# Tuning a minibinder against an integrase DNA-binding domain

The target is an integrase DNA-binding domain-containing protein from Gammaproteobacteria, possibly just one domain of it. Its binding site lies mostly on strands and neighboring loops, where aromatic side chains sit among charged ones.

Target sequence: MKRSEIKRRPLADTVLATLEPEATAYRELDGNGLYFRVKPNGSKSWELHYKKPDGKWSWLGLGGYGTGDHQLTGAQARQEAAKLRSDSSGGS

Starting 66-residue minibinder: MSEEERMERIAKEILENPEKFRGISAETLQAIIEAMGDVMESNGPRARAIIDANDILTDILDEIEQ

The predicted pose of the binder on its target:
């Protein structure tokens, strides 16, 4: 599917599986600072958009998209992002 | 005009004409990138253009700093 066809967030599992690569890498918001990144070669991964202590935004790679070992499904990526956000809030 | 509407308009200019933004100082690029980050987190469904433009400005900034 094309990214222009996305209608809802968080992204449905069928959306994650079928999002097509484009000429340039792109990110689509999943929610709560979690983004799904698609590279031109078809590589799919999860990134968290977060603010460093100095006030600058940065990106934290959470891992590749998938159901295999060392990969994250949508549910797993959202769980990991929520854990990291909770730890960050608690530490400030 | 809201900050979100302003950032979306700037983002579309960046997407249409990225080369216009190569002459901007690293300080100004960083300031725009930071403002985009704030809007991206507060404006979810409208943020796609801003997300894409943020990638472009980040690449330009990386070129200046390398």
């Amino acid at each position: 599917m094309k990214r222009s066809e996305i209608k809802r967030r968080p992204l449905a599992d069928t959306v994650l599986a079928t999002l097509e690569p484009e000429a340039t890498a792109y990110r689509e918001l999943d929610g709560n600072g979690l983004y799904f990144r698609v590279k031109p070669n078809g590589s799919k991964s999860w990134e968290l958009h977060y603010k460093k202590p100095d006030g600058k935004w940065s990106w934290l790679g959470l891992g590749g998209y998938g159901t295999g070992d060392h990969q994250l499904t949508g549910a797993q990526a959202r769980q990991e992002a929520a854990k990291l956000r909770s730890d960050s809030s608690g530490g400030s | 005009m809201s900050e979100e509407e302003r950032m979306e308009r700037i983002a579309k200019e960046i997407l249409e004409n990225p080369e216009k933004f190569r002459g901007i100082s690293a300080e100004t690029l960083q300031a725009i990138i930071e403002a985009m980050g704030d809007v991206m987190e507060s404006n979810g469904p409208r943020a796609r253009a801003i997300i894409d433009a943020n990638d472009i400005l980040t690449d330009i900034l990386d070129e200046i700093e390398q």

Every structure and every effect on binding here is a computational judgment, with nothing measured. Each design mutated the parent sequence, meaning the best binder so far.

## 1. M40L

Set against the parent sequence, M40L was predicted to bind far worse. The binder's loop residue M40 had rested against target Y35, H49 and W59, and with leucine the binder could not be placed reliably. The shorter, branched side chain may have fitted poorly in this setting.

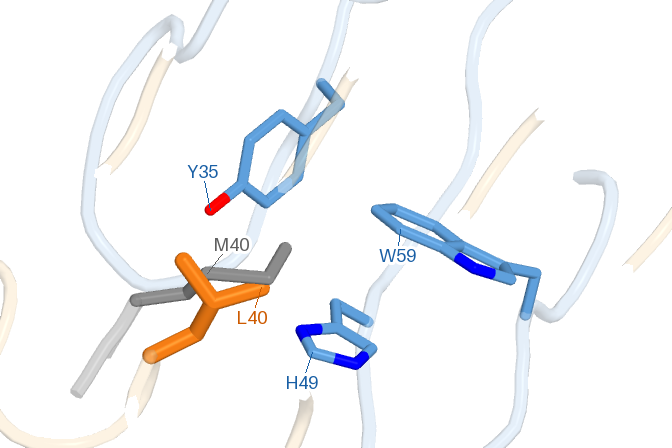
M40L with target Y35, H49 and W59, showing the old side chain in gray, the new in orange and target residues in blue. Dashes in these pictures mark polar contacts in a single prediction; a bond that most other predictions lack is treated as absent in the text.

## 2. D38M

Carrying D38M, the binder was expected to be much weaker than its parent. D38, on binder helix 3, had formed a salt bridge with target K51 and a hydrogen bond to target W57. Methionine has no carboxylate for these jobs, and no dependable binding mode emerged.

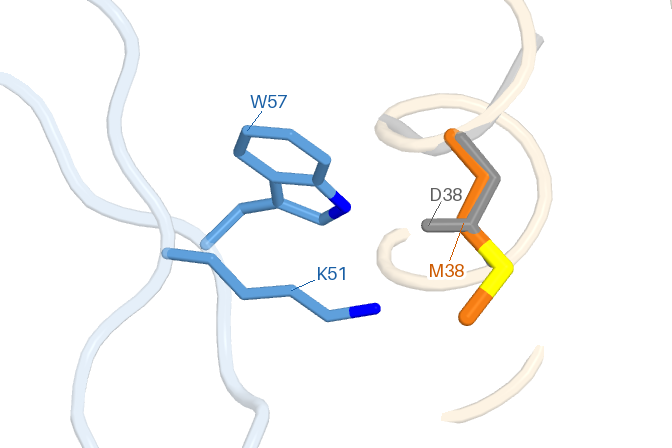
D38M laid onto the parent's pose, beside target K51 and W57.

## 3. G37L

As a variant of the parent sequence, G37L was a far weaker predicted binder. G37, on binder helix 3, had only grazed target H49 and W57. The mutant's placement was uncertain, but leucine probably needed room that was not there.

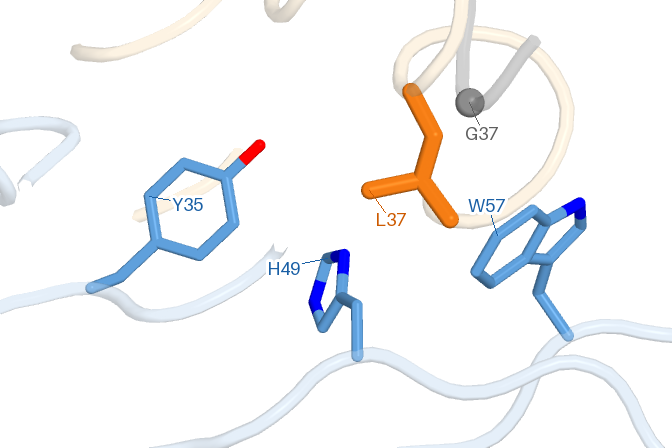
G37L beside target Y35, H49 and W57.

## 4. G37W

Once G37W was introduced, the modelled interaction weakened sharply, leaving no convincing complex. Tryptophan can stack with rings like target H49 and W57, but here its bulk likely blocked the close approach that glycine allowed.

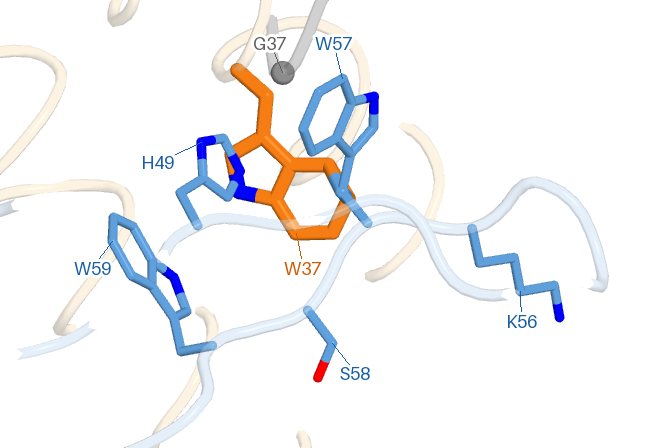
G37W among target H49, K56, W57, S58 and W59.

## 5. D38S+R48A

With D38S+R48A, predicted binding deteriorated badly, and the binder's position became uncertain. Serine removed the charge facing target K51. On binder helix 4, alanine removed R48's salt bridge with target E28 and its hydrogen bond to the backbone of target R3. Either substitution could have been responsible.

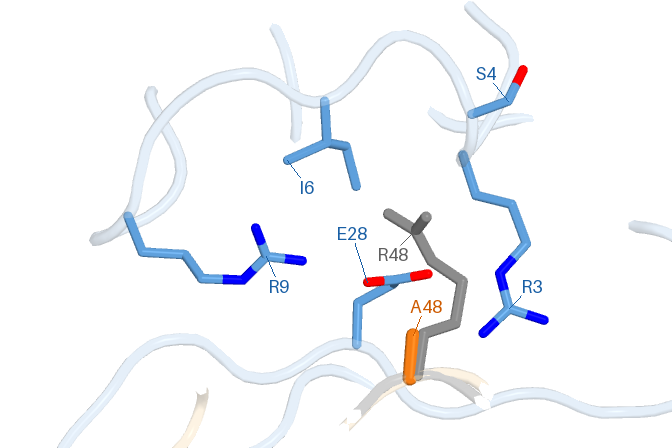
R48A laid onto the parent's pose, near target R3, R9 and E28.

## 6. D52Q

Compared with the parent sequence, D52Q was computed to bind worse. D52, on binder helix 4, had made a salt bridge with target R3. The variant had no trustworthy pose, suggesting that a neutral amide could not stand in for the charge.

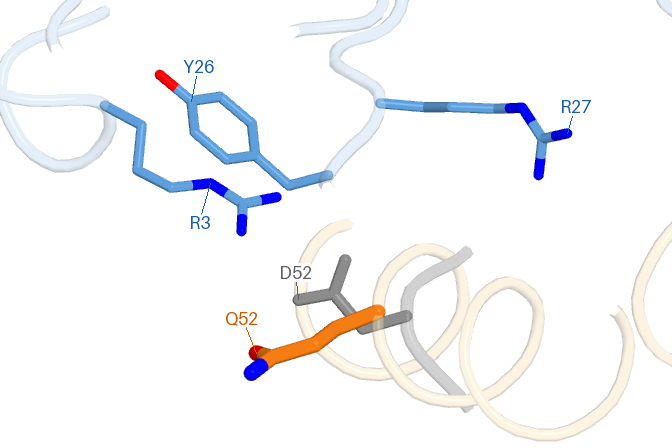
D52Q near target R3, Y26 and R27.

## 7. R48T

Carrying R48T, the binder was predicted to be about as strong as its parent, which was retained. Threonine merely brushed target R3 and E28. Arginine had bonded to both but also sat near the positive charges of target R3 and R9, so lost attraction and relieved repulsion may have cancelled.

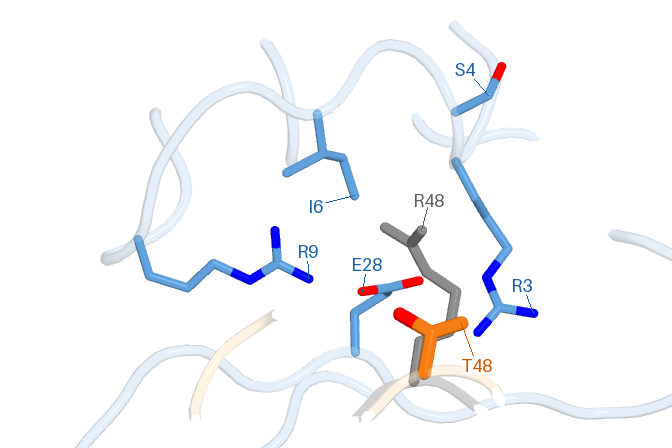
R48T near target R3, R9 and E28.

## 8. G37L+D52K

The G37L+D52K variant was a much weaker predicted binder, with no reliable placement. Leucine at binder position 37 had already been costly alone. Lysine also put a positive charge where aspartate had paired with target R3, though its share of the damage was unclear.

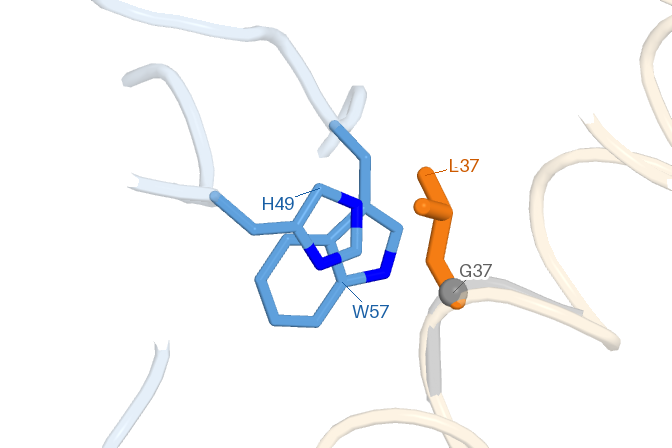
G37L laid onto the parent's pose, beside target H49 and W57.

## 9. E34W

Once E34W went in, the computed interaction weakened. E34, on binder helix 3, had leaned against target K56 and hydrogen-bonded to the backbone of target W57. Tryptophan gave no credible pose, perhaps because a bulky ring could not replace that polar link.

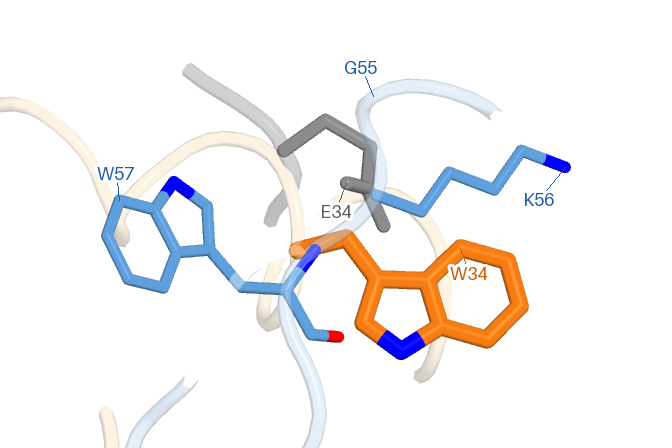
E34W beside target G55, K56 and W57.

## 10. D55T

With D55T, predicted binding improved, and this design became the parent sequence. On binder helix 4, a salt bridge with target R27 gave way to a hydrogen bond. The contacts alone did not explain the gain, although neutral threonine may cost less to pull out of water.

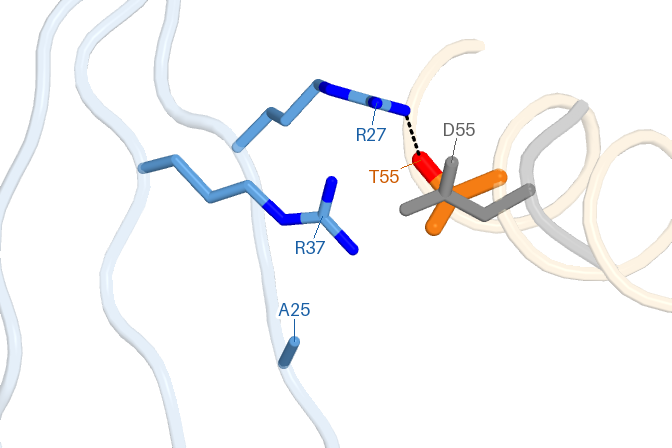
D55T with target A25, R27 and R37.

## 11. G37L+N54F

Against the new parent, G37L+N54F was predicted to bind far worse. N54, on binder helix 4, had only skimmed target W59. With no dependable pose, phenylalanine's effect was unreadable, and G37L alone could have accounted for the drop.

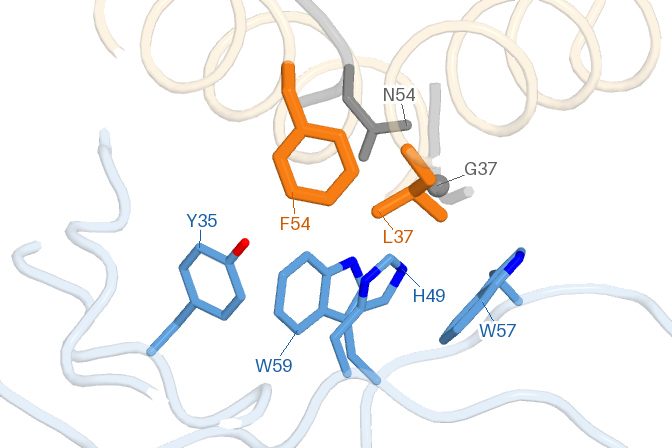
G37L+N54F with target Y35, H49, W57 and W59.

## 12. E34D

Carrying E34D, the binder was expected to be stronger, and the mutation was kept. Aspartate preserved the packing with target K56 and the hydrogen bond to the backbone of target W57, while binder Q30 now also met K56. The shorter acid may have let helix 3 settle closer.

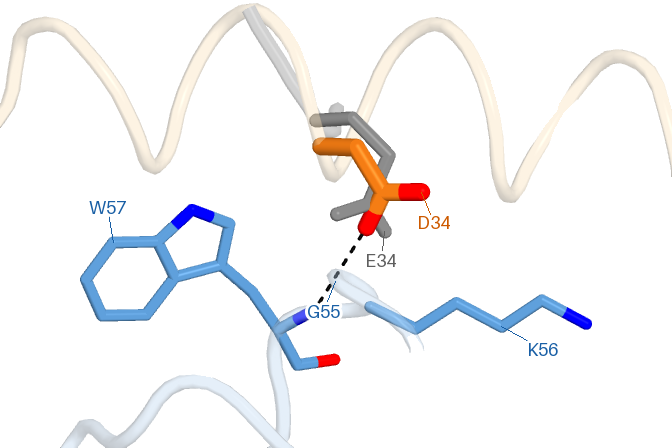
E34D beside target G55, K56 and W57.

## 13. M40L+S42Y

As a variant of that parent, M40L+S42Y was a stronger predicted binder and replaced it. Binder L40 kept only target H49 of methionine's partners. In the same loop, S42 had grazed target L29, while Y42 found no consistent contact. Binder I51 gained packing with target W59, and binder E41 lost its hydrogen bond to the backbone of target G33.

These contacts did not readily explain the gain. M40L had fared badly alone, but both its companion mutation and the parent sequence now differed.

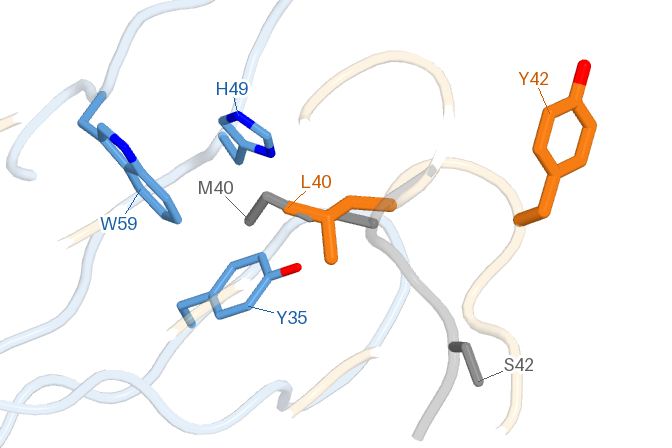
M40L+S42Y with target Y35, H49 and W59.

## 14. I51V+N54D

Once I51V+N54D was introduced on helix 4, the modelled interaction strengthened, and both mutations were carried forward. Valine kept isoleucine's contacts with target Y35 and W59 and added target R27. Aspartate retained asparagine's hydrogen bond to W59 and also packed against it.

Binder Y42 now nestled against target L29, G33 and Y35, while binder E41 and N43 lost packing with target W57 and L29, respectively. The interface seemed to have reseated, though neither mutation could be credited alone.

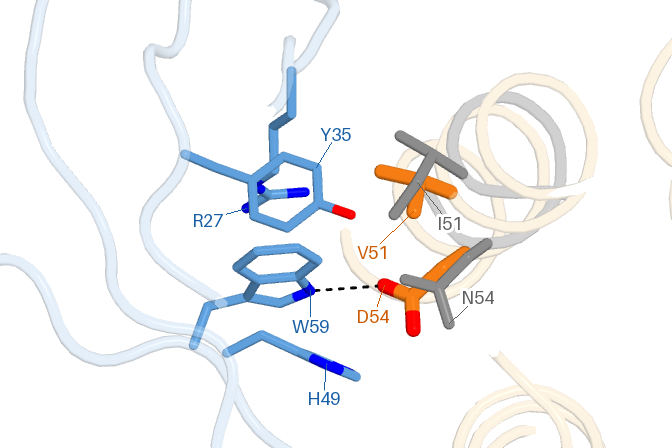
I51V+N54D with target R27, Y35, H49 and W59.

## 15. I33V+D54L

With I33V+D54L, predicted binding fell steeply. Binder position 33, on helix 3, hardly touched target W57 either way. Leucine still lay against target W59 but lost the hydrogen bond, a plausible but unisolated cause. Binder Q30 also lost a hydrogen bond to the backbone of target W57, and binder Y42 left target L29 and G33.

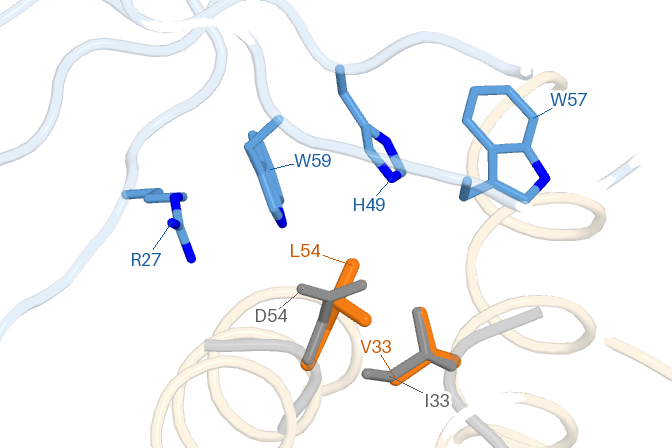
I33V+D54L with target R27, H49, W57 and W59.

## 16. Q30M

Relative to the parent sequence, Q30M was computed to bind far worse. Q30, on binder helix 3, had packed against target K56 and hydrogen-bonded to the backbone of target W57. Methionine held neither contact, suggesting that the polar tip had anchored the side chain.

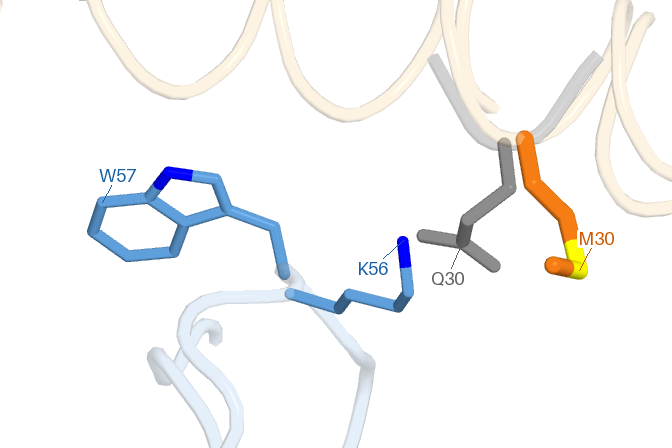
Q30M beside target K56 and W57.

## 17. Q30R+D59S

Carrying Q30R+D59S, the binder was predicted to be much weaker. Arginine kept glutamine's contacts, but serine on helix 4 gave up D59's salt bridge with target R37, and binder T55 lost its packing with target A25. The missing bridge may have mattered, as may the added positive charge near target K56.

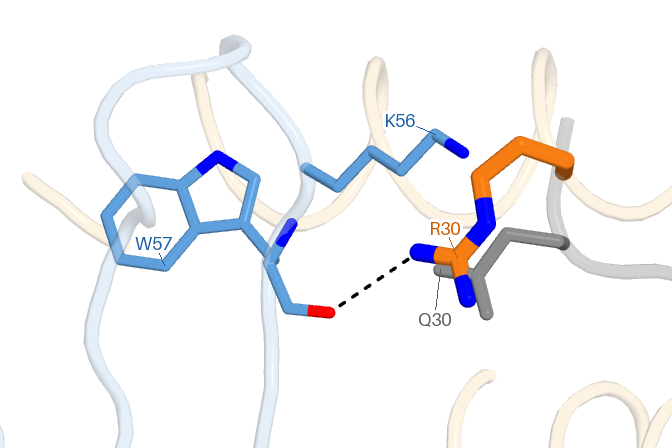
Q30R beside target K56 and W57.

## 18. V51F+T55S

The V51F+T55S variant was a far weaker predicted binder than its parent. Phenylalanine still touched target R27, Y35 and W59, and serine kept the hydrogen bond to R27 but lost target A25. Binder D54 lost its hold on W59, and binder R48 its packing with target R3. The larger ring may have displaced helix 4, though threonine's missing methyl could also have contributed.

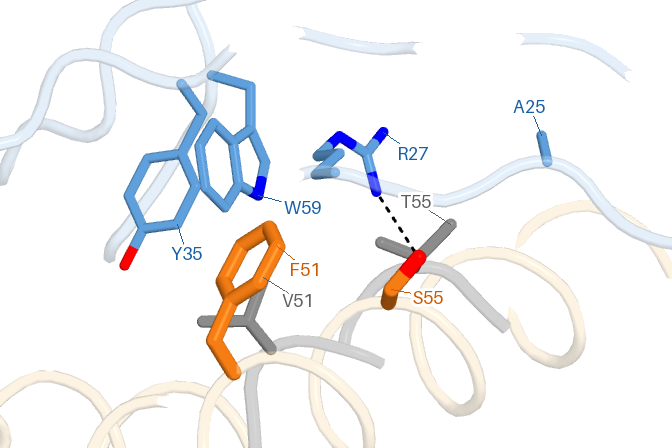
V51F+T55S with target A25, R27, Y35 and W59.

## The best design

Design 14 ranked highest, carrying E34D+M40L+S42Y+I51V+N54D+D55T. It was predicted to bind far better than the start, with a confidently modelled interface.

Final sequence: MSEEERMERIAKEILENPEKFRGISAETLQAIIDAMGDVLEYNGPRARAIVDADTILTDILDEIEQ

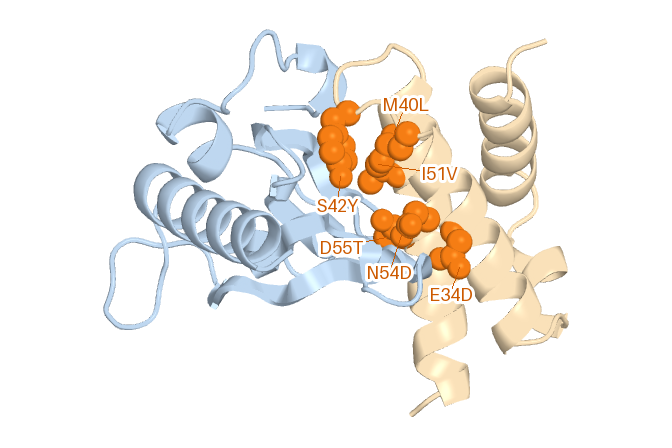
The final complex, with the target in pale blue, the binder in pale orange and side chains that differ from the start as orange spheres.

## What this target wants

On binder helix 3, the predictions favored polar side chains: Q30 and D34 bonding to the backbone of target W57, and D38 engaging target K51 and W57. Glycine was preferred at binder position 37.

On helix 4, they favored compact V51 against target R27, Y35 and W59, with D54 bonding to W59 and T55 meeting target A25 and R27. Binder acids D52 and D59 paired with target R3 and R37. Binder R48 bridged to target E28, though threonine had served about as well in the starting design.

In the final model, the binder's loop laid aromatic Y42 against target L29, N32, G33, Y35 and H49, with a hydrogen bond to H49. Binder L40 was favored only in designs that also carried this tyrosine.

The predictions argued against bulk at binder position 37, and possibly 51, against removing the acids at 38 and 52, and against hydrophobic replacements for the hydrogen-bonding residues at 30, 34 and probably 54.